# Reshaping an antibody against a DUF6970 domain

A phenylalanine flanked by glycines sits in a surface loop of our target, a DUF6970 domain-containing protein from Bacteroidota. The binder is an antibody Fv. Every structure and binding outcome here comes from computation, with nothing measured.

Target sequence: MKPWSFITVLSLLVVISCKKEDGLPKDIPDCLRQTIETAKQNEYGIEEVVEYEYQGQIVYAHTPSSKIADAATPIYDVTCNYVCSVGGFGGPMISQCNGENFFDKAIKKRVIWTR

Starting antibody: VH: EVQLVESGGGLIQPGGSLRLSCAASGLYLFFSWMSWVRQAPGKGLEWVSVIFLDVHIDYADSVKGRFTISRDNSKNTLYLQMNSLRAEDTAVYYCARDGPEGNSWGQGTLVTVSS VL: DIQMTQSPSSLSASVGDRVTITCQASQDIDSYLNWYQQKPGKAPKLLIYDASSLYTGVPSRFSGSGSGTDFTFTISSLQPEDIATYYCQQRYSLAGTFGQGTRLEIK

Backbone model:
């Protein structure tokens, strides 16, 4: 077996164990990966995606660009279902993460993607 | 500078359909509170529909089941699909961005429903 | 839906007068209330948001107050350019309903 074959196998194992070729963690939901790829290709207004632990669940904050007036930060679960929003203009009928400041209660885990 | 330009209004018979468009510039529709508001000739303002993010959608009772709000974020365009039109739907239709840091209205587009 | 009732339906006043318009909500809406001005043939313009906050570029003669169900809009000294119809709107719910409007005329 040629020496370069071992180097190739090792490189593949490192990629498999850490991140996919799109530079995103391999252990994120496929629906989130698709959302981020759409955000990379369009001026959607998403600045970053951040993983949090909130009320015993993993959730993802889709942080809007600071250029967007009155923007709220939507929070999604691991199935990409909407959970609640933080900040923004809307009235109380817009979910404010159970009437609590999300960023005071949630534990930041990692930044998944930044523009 | 935020600009909203409505189009697609016109004369239609009862039971017909129209799709209104609102071309937007200077904002990101996904993170904006976008509404359709109508005004019958000589009458007051009537809220019709709202969209914010991918989950906050609502309709006035008078149009529920007949009208559908949507948007295409890649074209930065808001839509109102109006089906089963009635004479009482005759109005100028405005698209509007709500918010204390950026409130904007289009010029309106006239829909006339008449035999 | 939350019903919004404005009073009066129409109003005549002289330049320099203090003008007051009221709006009553069918339920407690906290302070989630906007006031708009609409001139003939034009789109509405936001004047006041969150019951009492002045929108950018709006003259200081315009003001708002109240919370809960009862709200007041005031023009401290009426100007000729203030001839318009004025609307309240609740922003408590997604269904952001408007009051019936108040037509303001200059004597």

H: and L: mark heavy- and light-chain residues, numbered sequentially along each chain; unprefixed residues belong to the target. Each round mutates the running best, initially the starting antibody.

## Round 1: H:Phe31Pro and H:Leu53Ile

H:Phe31, in CDR-H1, nestles among Tyr44, Gly45, Ile46, Pro64, Ile68 and Pro74, while H:Leu53, in CDR-H2, touches Pro74. On this prediction, the pair would make binding much weaker.

No reliable pose emerges. Proline probably cannot fill the ring's place, though the effects cannot be separated.

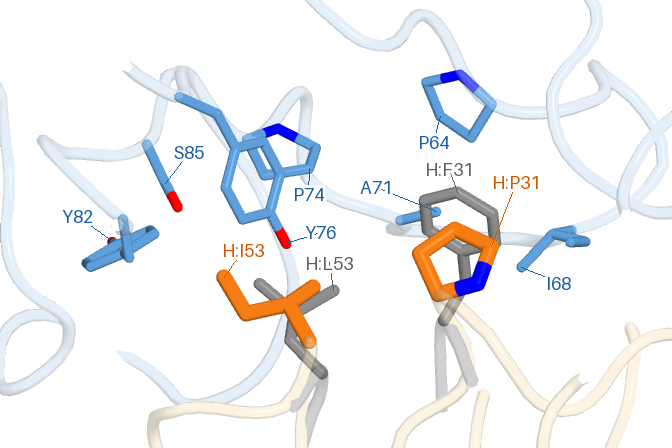
H:Phe31Pro and H:Leu53Ile near Pro64, Ile68 and Pro74, with old side chains gray, new ones orange and target residues blue. Only one of the repeated predictions is pictured each time, with dashes for its possible hydrogen bonds; the text follows the consensus of the predictions, so the two can differ.

## Round 2: H:Leu53Arg and H:Pro100Glu

H:Leu53 contacts Pro74, and H:Pro100, in CDR-H3, rests against Asp70 and Phe89. In terms of binding the target, these mutations presumably make the binder far inferior to the running best.

Again the placement is uncertain. Arginine may suit the nonpolar contact poorly, and glutamate may repel Asp70.

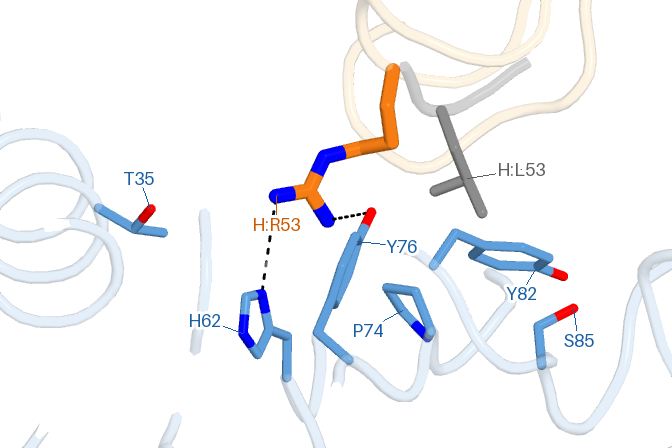
H:Leu53Arg near Pro74, Tyr76 and Tyr82.

## Round 3: H:Pro100Lys and L:Arg91Tyr

H:Pro100 meets Asp70 and Phe89; L:Arg91, in CDR-L3, only grazes Phe89 and Gly91. In this variant, the binder's predicted hold on the target is stronger, and both mutations are kept.

Lysine retains the Phe89 contact and, having the backbone NH that proline lacks, can hydrogen-bond to Asp70. Tyrosine lies against Phe89 and Gly90, its backbone bonding to that of Gly91. Either change could explain the gain.

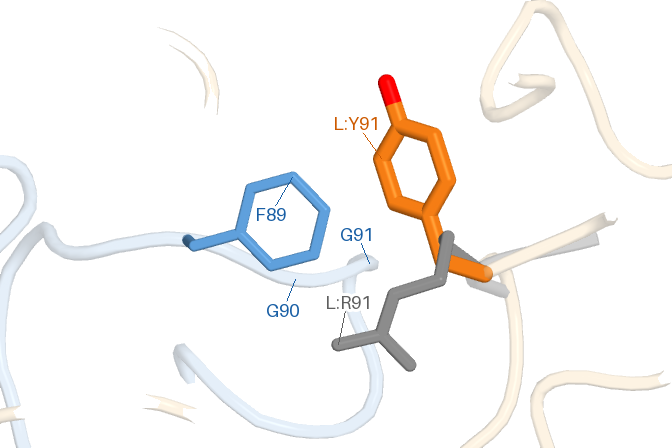
L:Arg91Tyr beside Phe89, Gly90 and Gly91.

## Round 4: H:Trp33Phe, H:His56Phe and L:Tyr91Arg

H:Trp33 covers Phe89, Gly90 and Ile94. H:His56 touches Ile94 and hydrogen-bonds to Tyr82, while L:Tyr91 meets Phe89 and Gly90. The three mutations are predicted to leave binding about the same, so the running best stands.

H:Phe33 reaches only Ile94, and L:Arg91 keeps just the backbone bond to Gly91. H:Phe56 keeps its neighbors without the hydrogen bond. Gains and losses may cancel.

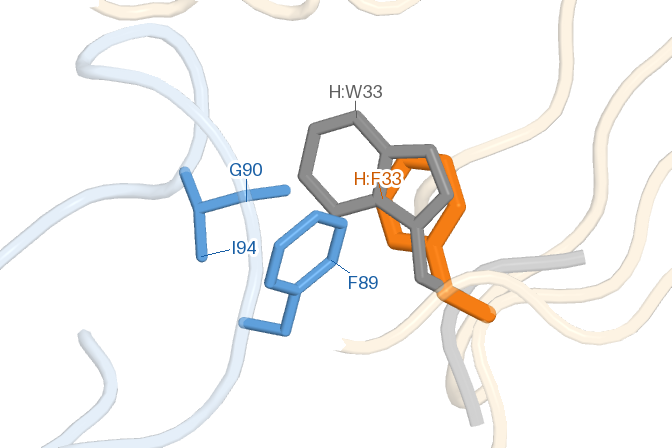
H:Trp33Phe beside Phe89, Gly90 and Ile94.

## Round 5: H:Val55Leu and L:Tyr92Ser

H:Val55 leans on Tyr82, and L:Tyr92 on Pro92. The resulting binder is expected to be inferior to the running best.

Leucine still meets Tyr82, but serine hardly reaches Pro92. Aromatic rings stack well on proline, so losing that pairing is a plausible cost.

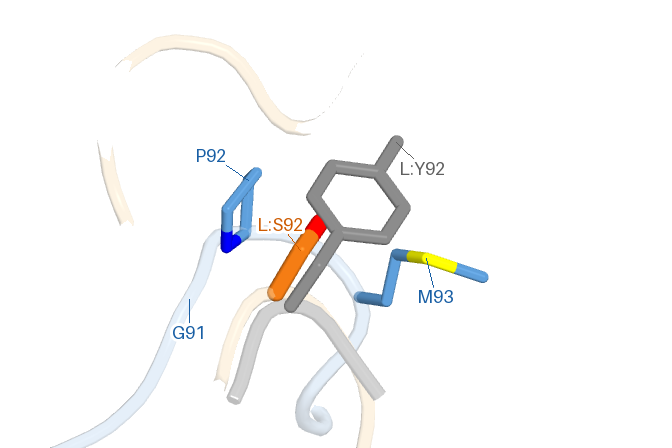
L:Tyr92Ser near Gly91, Pro92 and Met93.

## Round 6: H:Lys100Pro and L:Tyr91Asp

H:Lys100 bonds to Asp70 through its backbone, and L:Tyr91 contacts Phe89 and Gly90. With these replacements, the modelled hold on the target is weaker.

Proline gives up the hydrogen bond, and aspartate keeps only the backbone link to Gly91. H:Phe52 and H:His56 also lose Ile94. A small, charged side chain is probably poor company for Phe89.

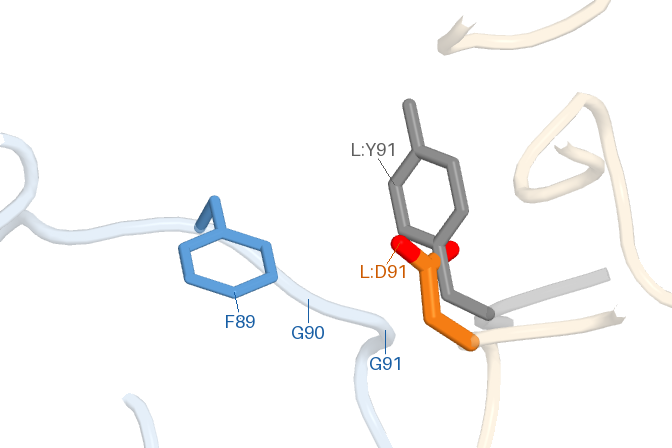
L:Tyr91Asp beside Phe89, Gly90 and Gly91.

## Round 7: H:Trp33Arg and H:His56Phe

H:Trp33 spans Phe89, Gly90 and Ile94; H:His56 meets Tyr82 and Ile94. On this prediction, the pair would make binding stronger, and it joins the running best.

H:Arg33 contacts only Phe89, perhaps benefiting from a cation's attraction to an aromatic ring. H:Phe56 sheds the hydrogen bond but offers Tyr82 and Ile94 a more hydrophobic face. A design can evidently improve while losing contacts.

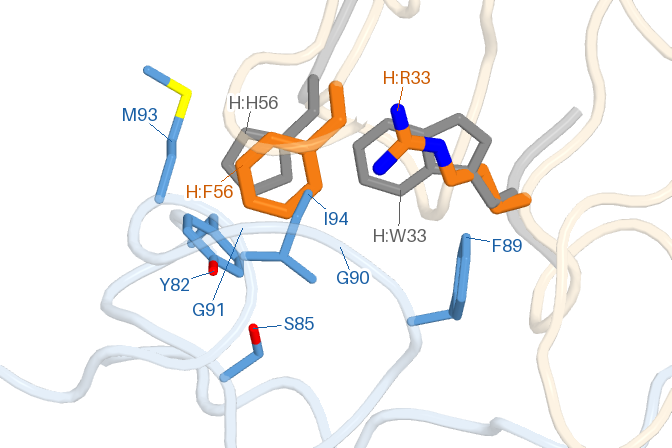
H:His56Phe and H:Trp33Arg near Tyr82, Phe89 and Ile94.

## Round 8: H:Phe31Tyr and H:Leu53Ile

H:Phe31 sits among Ile46, Pro64, Ile68, Ala71 and Pro74, the last shared with H:Leu53. As a binder, this variant is presumably inferior to the running best.

Tyrosine loses Ile68, isoleucine adds Tyr82, and H:Arg33 shifts from Phe89 to the Gly90 backbone. The added hydroxyl may fit the nonpolar hollow badly, although isoleucine, also present in round 1, could share the blame.

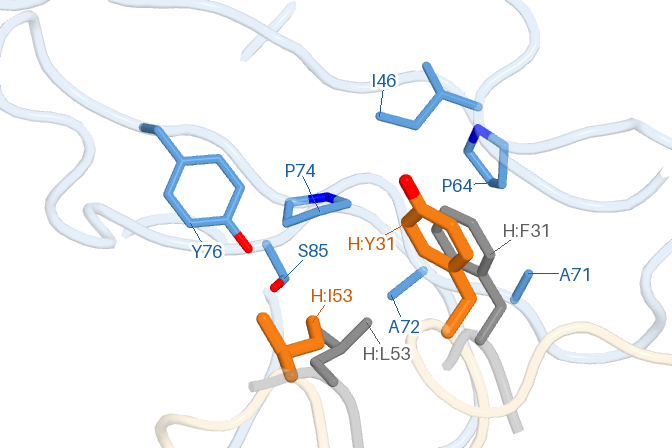
H:Phe31Tyr and H:Leu53Ile near Ile46, Pro64 and Pro74.

## Round 9: H:Arg97Leu and L:Tyr32Gln

H:Arg97, in CDR-H3, hydrogen-bonds to the Ala69 backbone and forms a salt bridge with Asp70. L:Tyr32, in CDR-L1, lies along Gly90, Gly91 and Pro92. Here the binder's computed hold is much weaker.

Leucine makes no lasting contact, glutamine merely brushes the loop, and CDR-H1 loses contacts too. Removing a polar anchor and a flat ring together probably loosens separate parts of the interface.

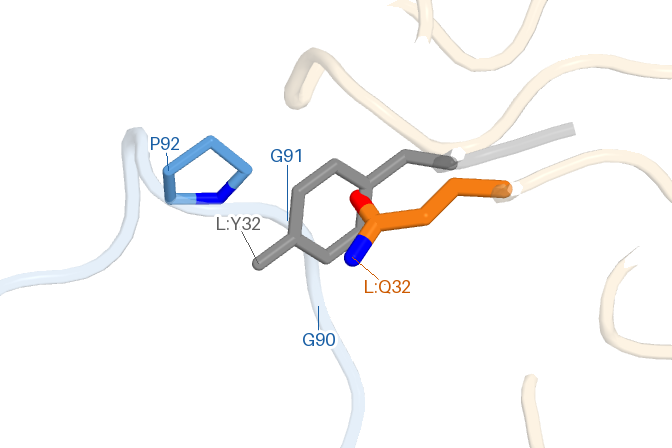
L:Tyr32Gln beside Gly90, Gly91 and Pro92.

## Round 10: H:Glu101Val and L:Tyr91Trp

H:Glu101 touches and hydrogen-bonds to Asp70 despite their like charges; L:Tyr91 meets Phe89 and Gly90. These mutations would, by prediction, weaken binding.

Valine removes the charge but keeps only its own backbone's bond to Asp70. Tryptophan trades Gly90 for Gly91, and L:Tyr32 also loses Gly90. The glutamate may contribute more than its repulsion costs, or the larger ring may crowd the loop.

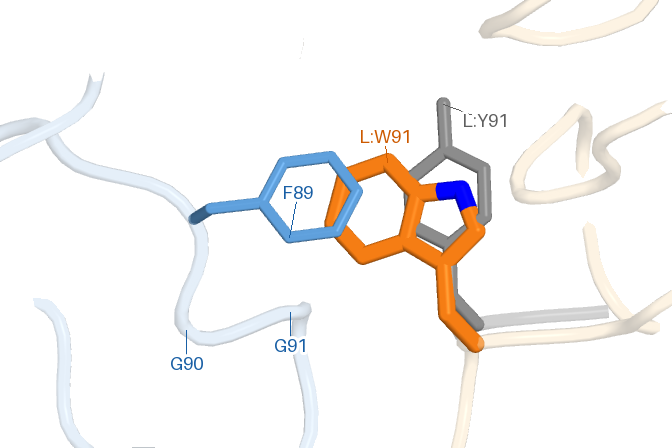
L:Tyr91Trp beside Phe89, Gly90 and Gly91.

## Round 11: H:Arg33Val and L:Tyr32His

H:Arg33 lies against Phe89, and L:Tyr32 runs from Gly90 to Pro92. For binding, the pair presumably leaves the design inferior to the running best.

Valine scarcely reaches Phe89, and histidine loses Gly90. Both side chains may be too short.

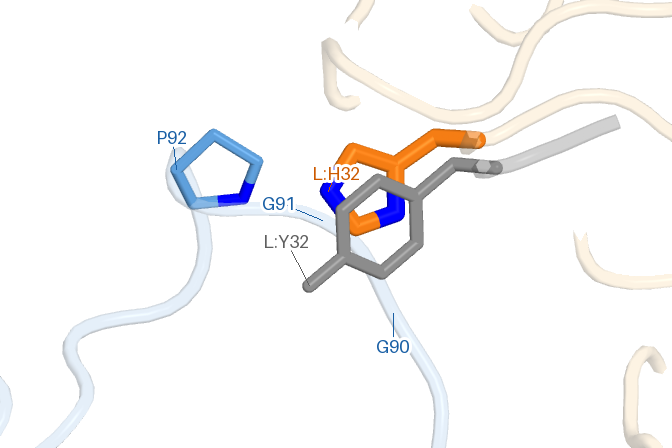
L:Tyr32His beside Gly90, Gly91 and Pro92.

## Round 12: L:Tyr91Thr and L:Leu94Ile

L:Tyr91 contacts Phe89 and Gly90, and L:Leu94 touches Met93 and Ile94. This variant's predicted hold on the target is weaker.

Both replacements only skim the target, and the backbone bond to Gly91 disappears. Side chains that branch close to the backbone may lack the reach needed here.

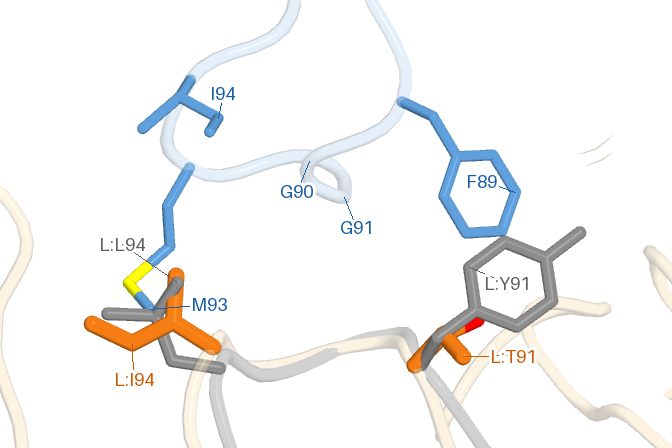
L:Tyr91Thr and L:Leu94Ile near Phe89, Met93 and Ile94.

## Round 13: H:Ser32Val, H:Phe52Leu and H:Gly102Glu

H:Ser32 has no stable contact, H:Phe52 touches Ala72 and Ile94, and the H:Gly102 backbone bonds to Asp70. On this prediction, the trio would make binding stronger, and all three are carried forward.

Valine lightly brushes Ile68 through Ala71, while leucine and glutamate preserve the old contacts. H:Phe31 gains a backbone bond with Ala72 but loses Ile68, and H:Arg97 loses its salt bridge. CDR-H1 may seat better, but the contacts do not clearly explain the gain.

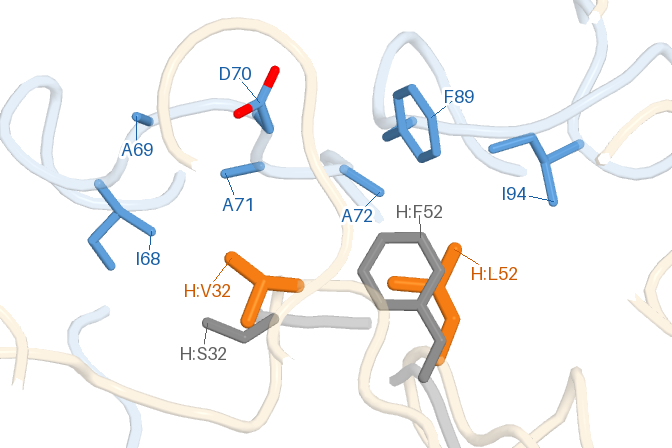
H:Phe52Leu and H:Ser32Val near Ala71, Ala72 and Ile94.

## Round 14: H:Phe31Asp and H:Lys100Leu

H:Phe31 fills the hollow bordered by Tyr44, Ile46, Pro64 and Pro74; H:Lys100 meets Asp70 and Phe89. The mutated binder is expected to be far inferior to the running best.

Leucine preserves lysine's contacts, whereas aspartate retains only the backbone bond with Ala72. Swapping a ring for a charge in nonpolar surroundings is the likelier cause.

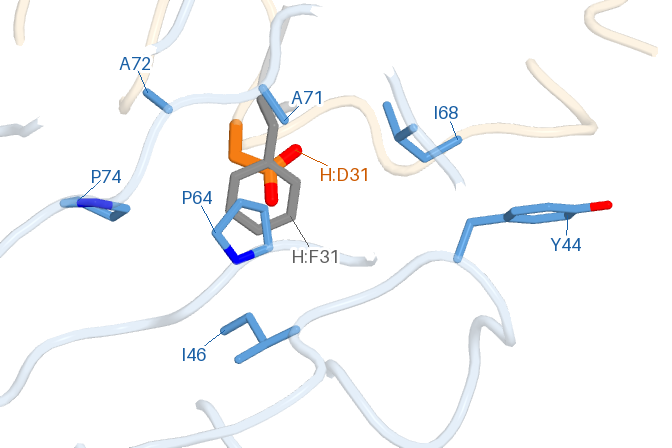
H:Phe31Asp near Tyr44, Ile46, Pro64 and Pro74.

## Round 15: H:Val55Pro and L:Tyr92Leu

H:Val55 touches Tyr82, and L:Tyr92 touches Pro92. With this pair, the modelled hold is weaker.

Both contacts survive, so they do not explain the result. Proline may strain CDR-H2, or leucine may match Pro92 less well than a ring does.

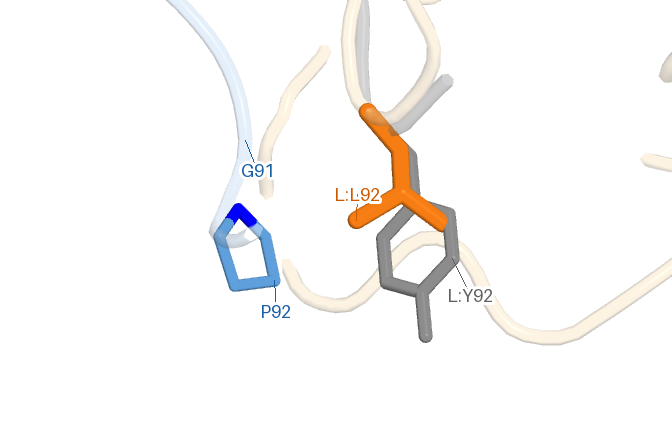
L:Tyr92Leu beside Gly91 and Pro92.

## Round 16: H:Arg33Trp, L:Tyr32Ser and L:Tyr91Ile

H:Arg33 and L:Tyr91 both meet Phe89, while L:Tyr32 covers Gly90 through Pro92. Together, the mutations are predicted to weaken binding.

Tryptophan regains Gly90 and Ile94, and isoleucine keeps tyrosine's contacts, but serine makes only glancing contact. The missing L:Tyr32 ring is a likely cause, though not an isolated one.

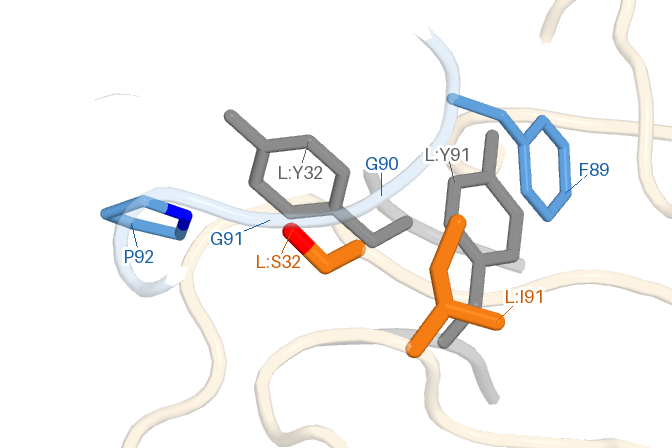
L:Tyr91Ile and L:Tyr32Ser beside Phe89, Gly90, Gly91 and Pro92.

## The resulting antibody

The best design comes from round 13 and carries H:Ser32Val, H:Trp33Arg, H:Phe52Leu, H:His56Phe, H:Pro100Lys, H:Gly102Glu and L:Arg91Tyr. Its interface is modelled with confidence, and its predicted binding is far better than the starting antibody's.

Final sequence: VH: EVQLVESGGGLIQPGGSLRLSCAASGLYLFFVRMSWVRQAPGKGLEWVSVILLDVFIDYADSVKGRFTISRDNSKNTLYLQMNSLRAEDTAVYYCARDGKEENSWGQGTLVTVSS VL: DIQMTQSPSSLSASVGDRVTITCQASQDIDSYLNWYQQKPGKAPKLLIYDASSLYTGVPSRFSGSGSGTDFTFTISSLQPEDIATYYCQQYYSLAGTFGQGTRLEIK

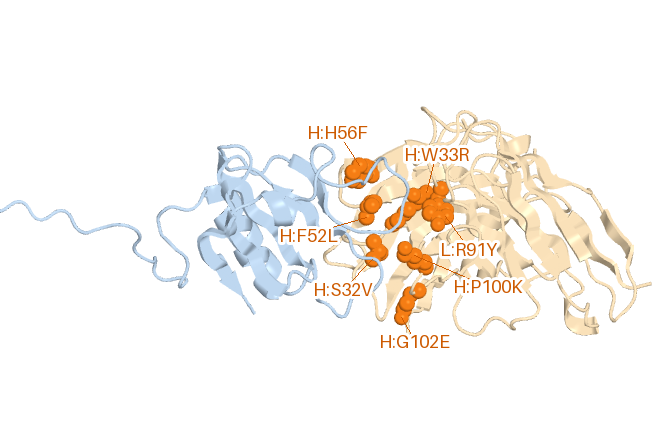
The whole final complex, with the target pale blue, the binder pale orange and side chains that differ from the start as orange spheres.

## What this target wants

Because mutations always came in groups, preferences at single positions remain inferences.

The predictions favor H:Phe31 in the hollow around Ile46, Pro64 and Pro74, with H:Leu53 beside it. Nonpolar H:Leu52, H:Val55 and H:Phe56 suit the surface formed by Ala72, Tyr82 and Ile94.

Along the loop from Phe89 to Met93, they favor flat rings and reach: L:Tyr32, L:Tyr91 and L:Tyr92, supported by H:Arg33 and L:Leu94. L:Tyr91 looks negotiable, since a variant restoring arginine held level.

At Ala69 and Asp70, they favor hydrogen bonding from H:Arg97 and the backbone of H:Lys100, H:Glu101 and H:Glu102. Nearby negative charge is tolerated at the last two positions.

The predictions argue against proline at H:31, H:55 or H:100, charge at H:31 or H:53, a hydrophobic replacement for H:Arg97, and small side chains in place of the light chain's interface tyrosines.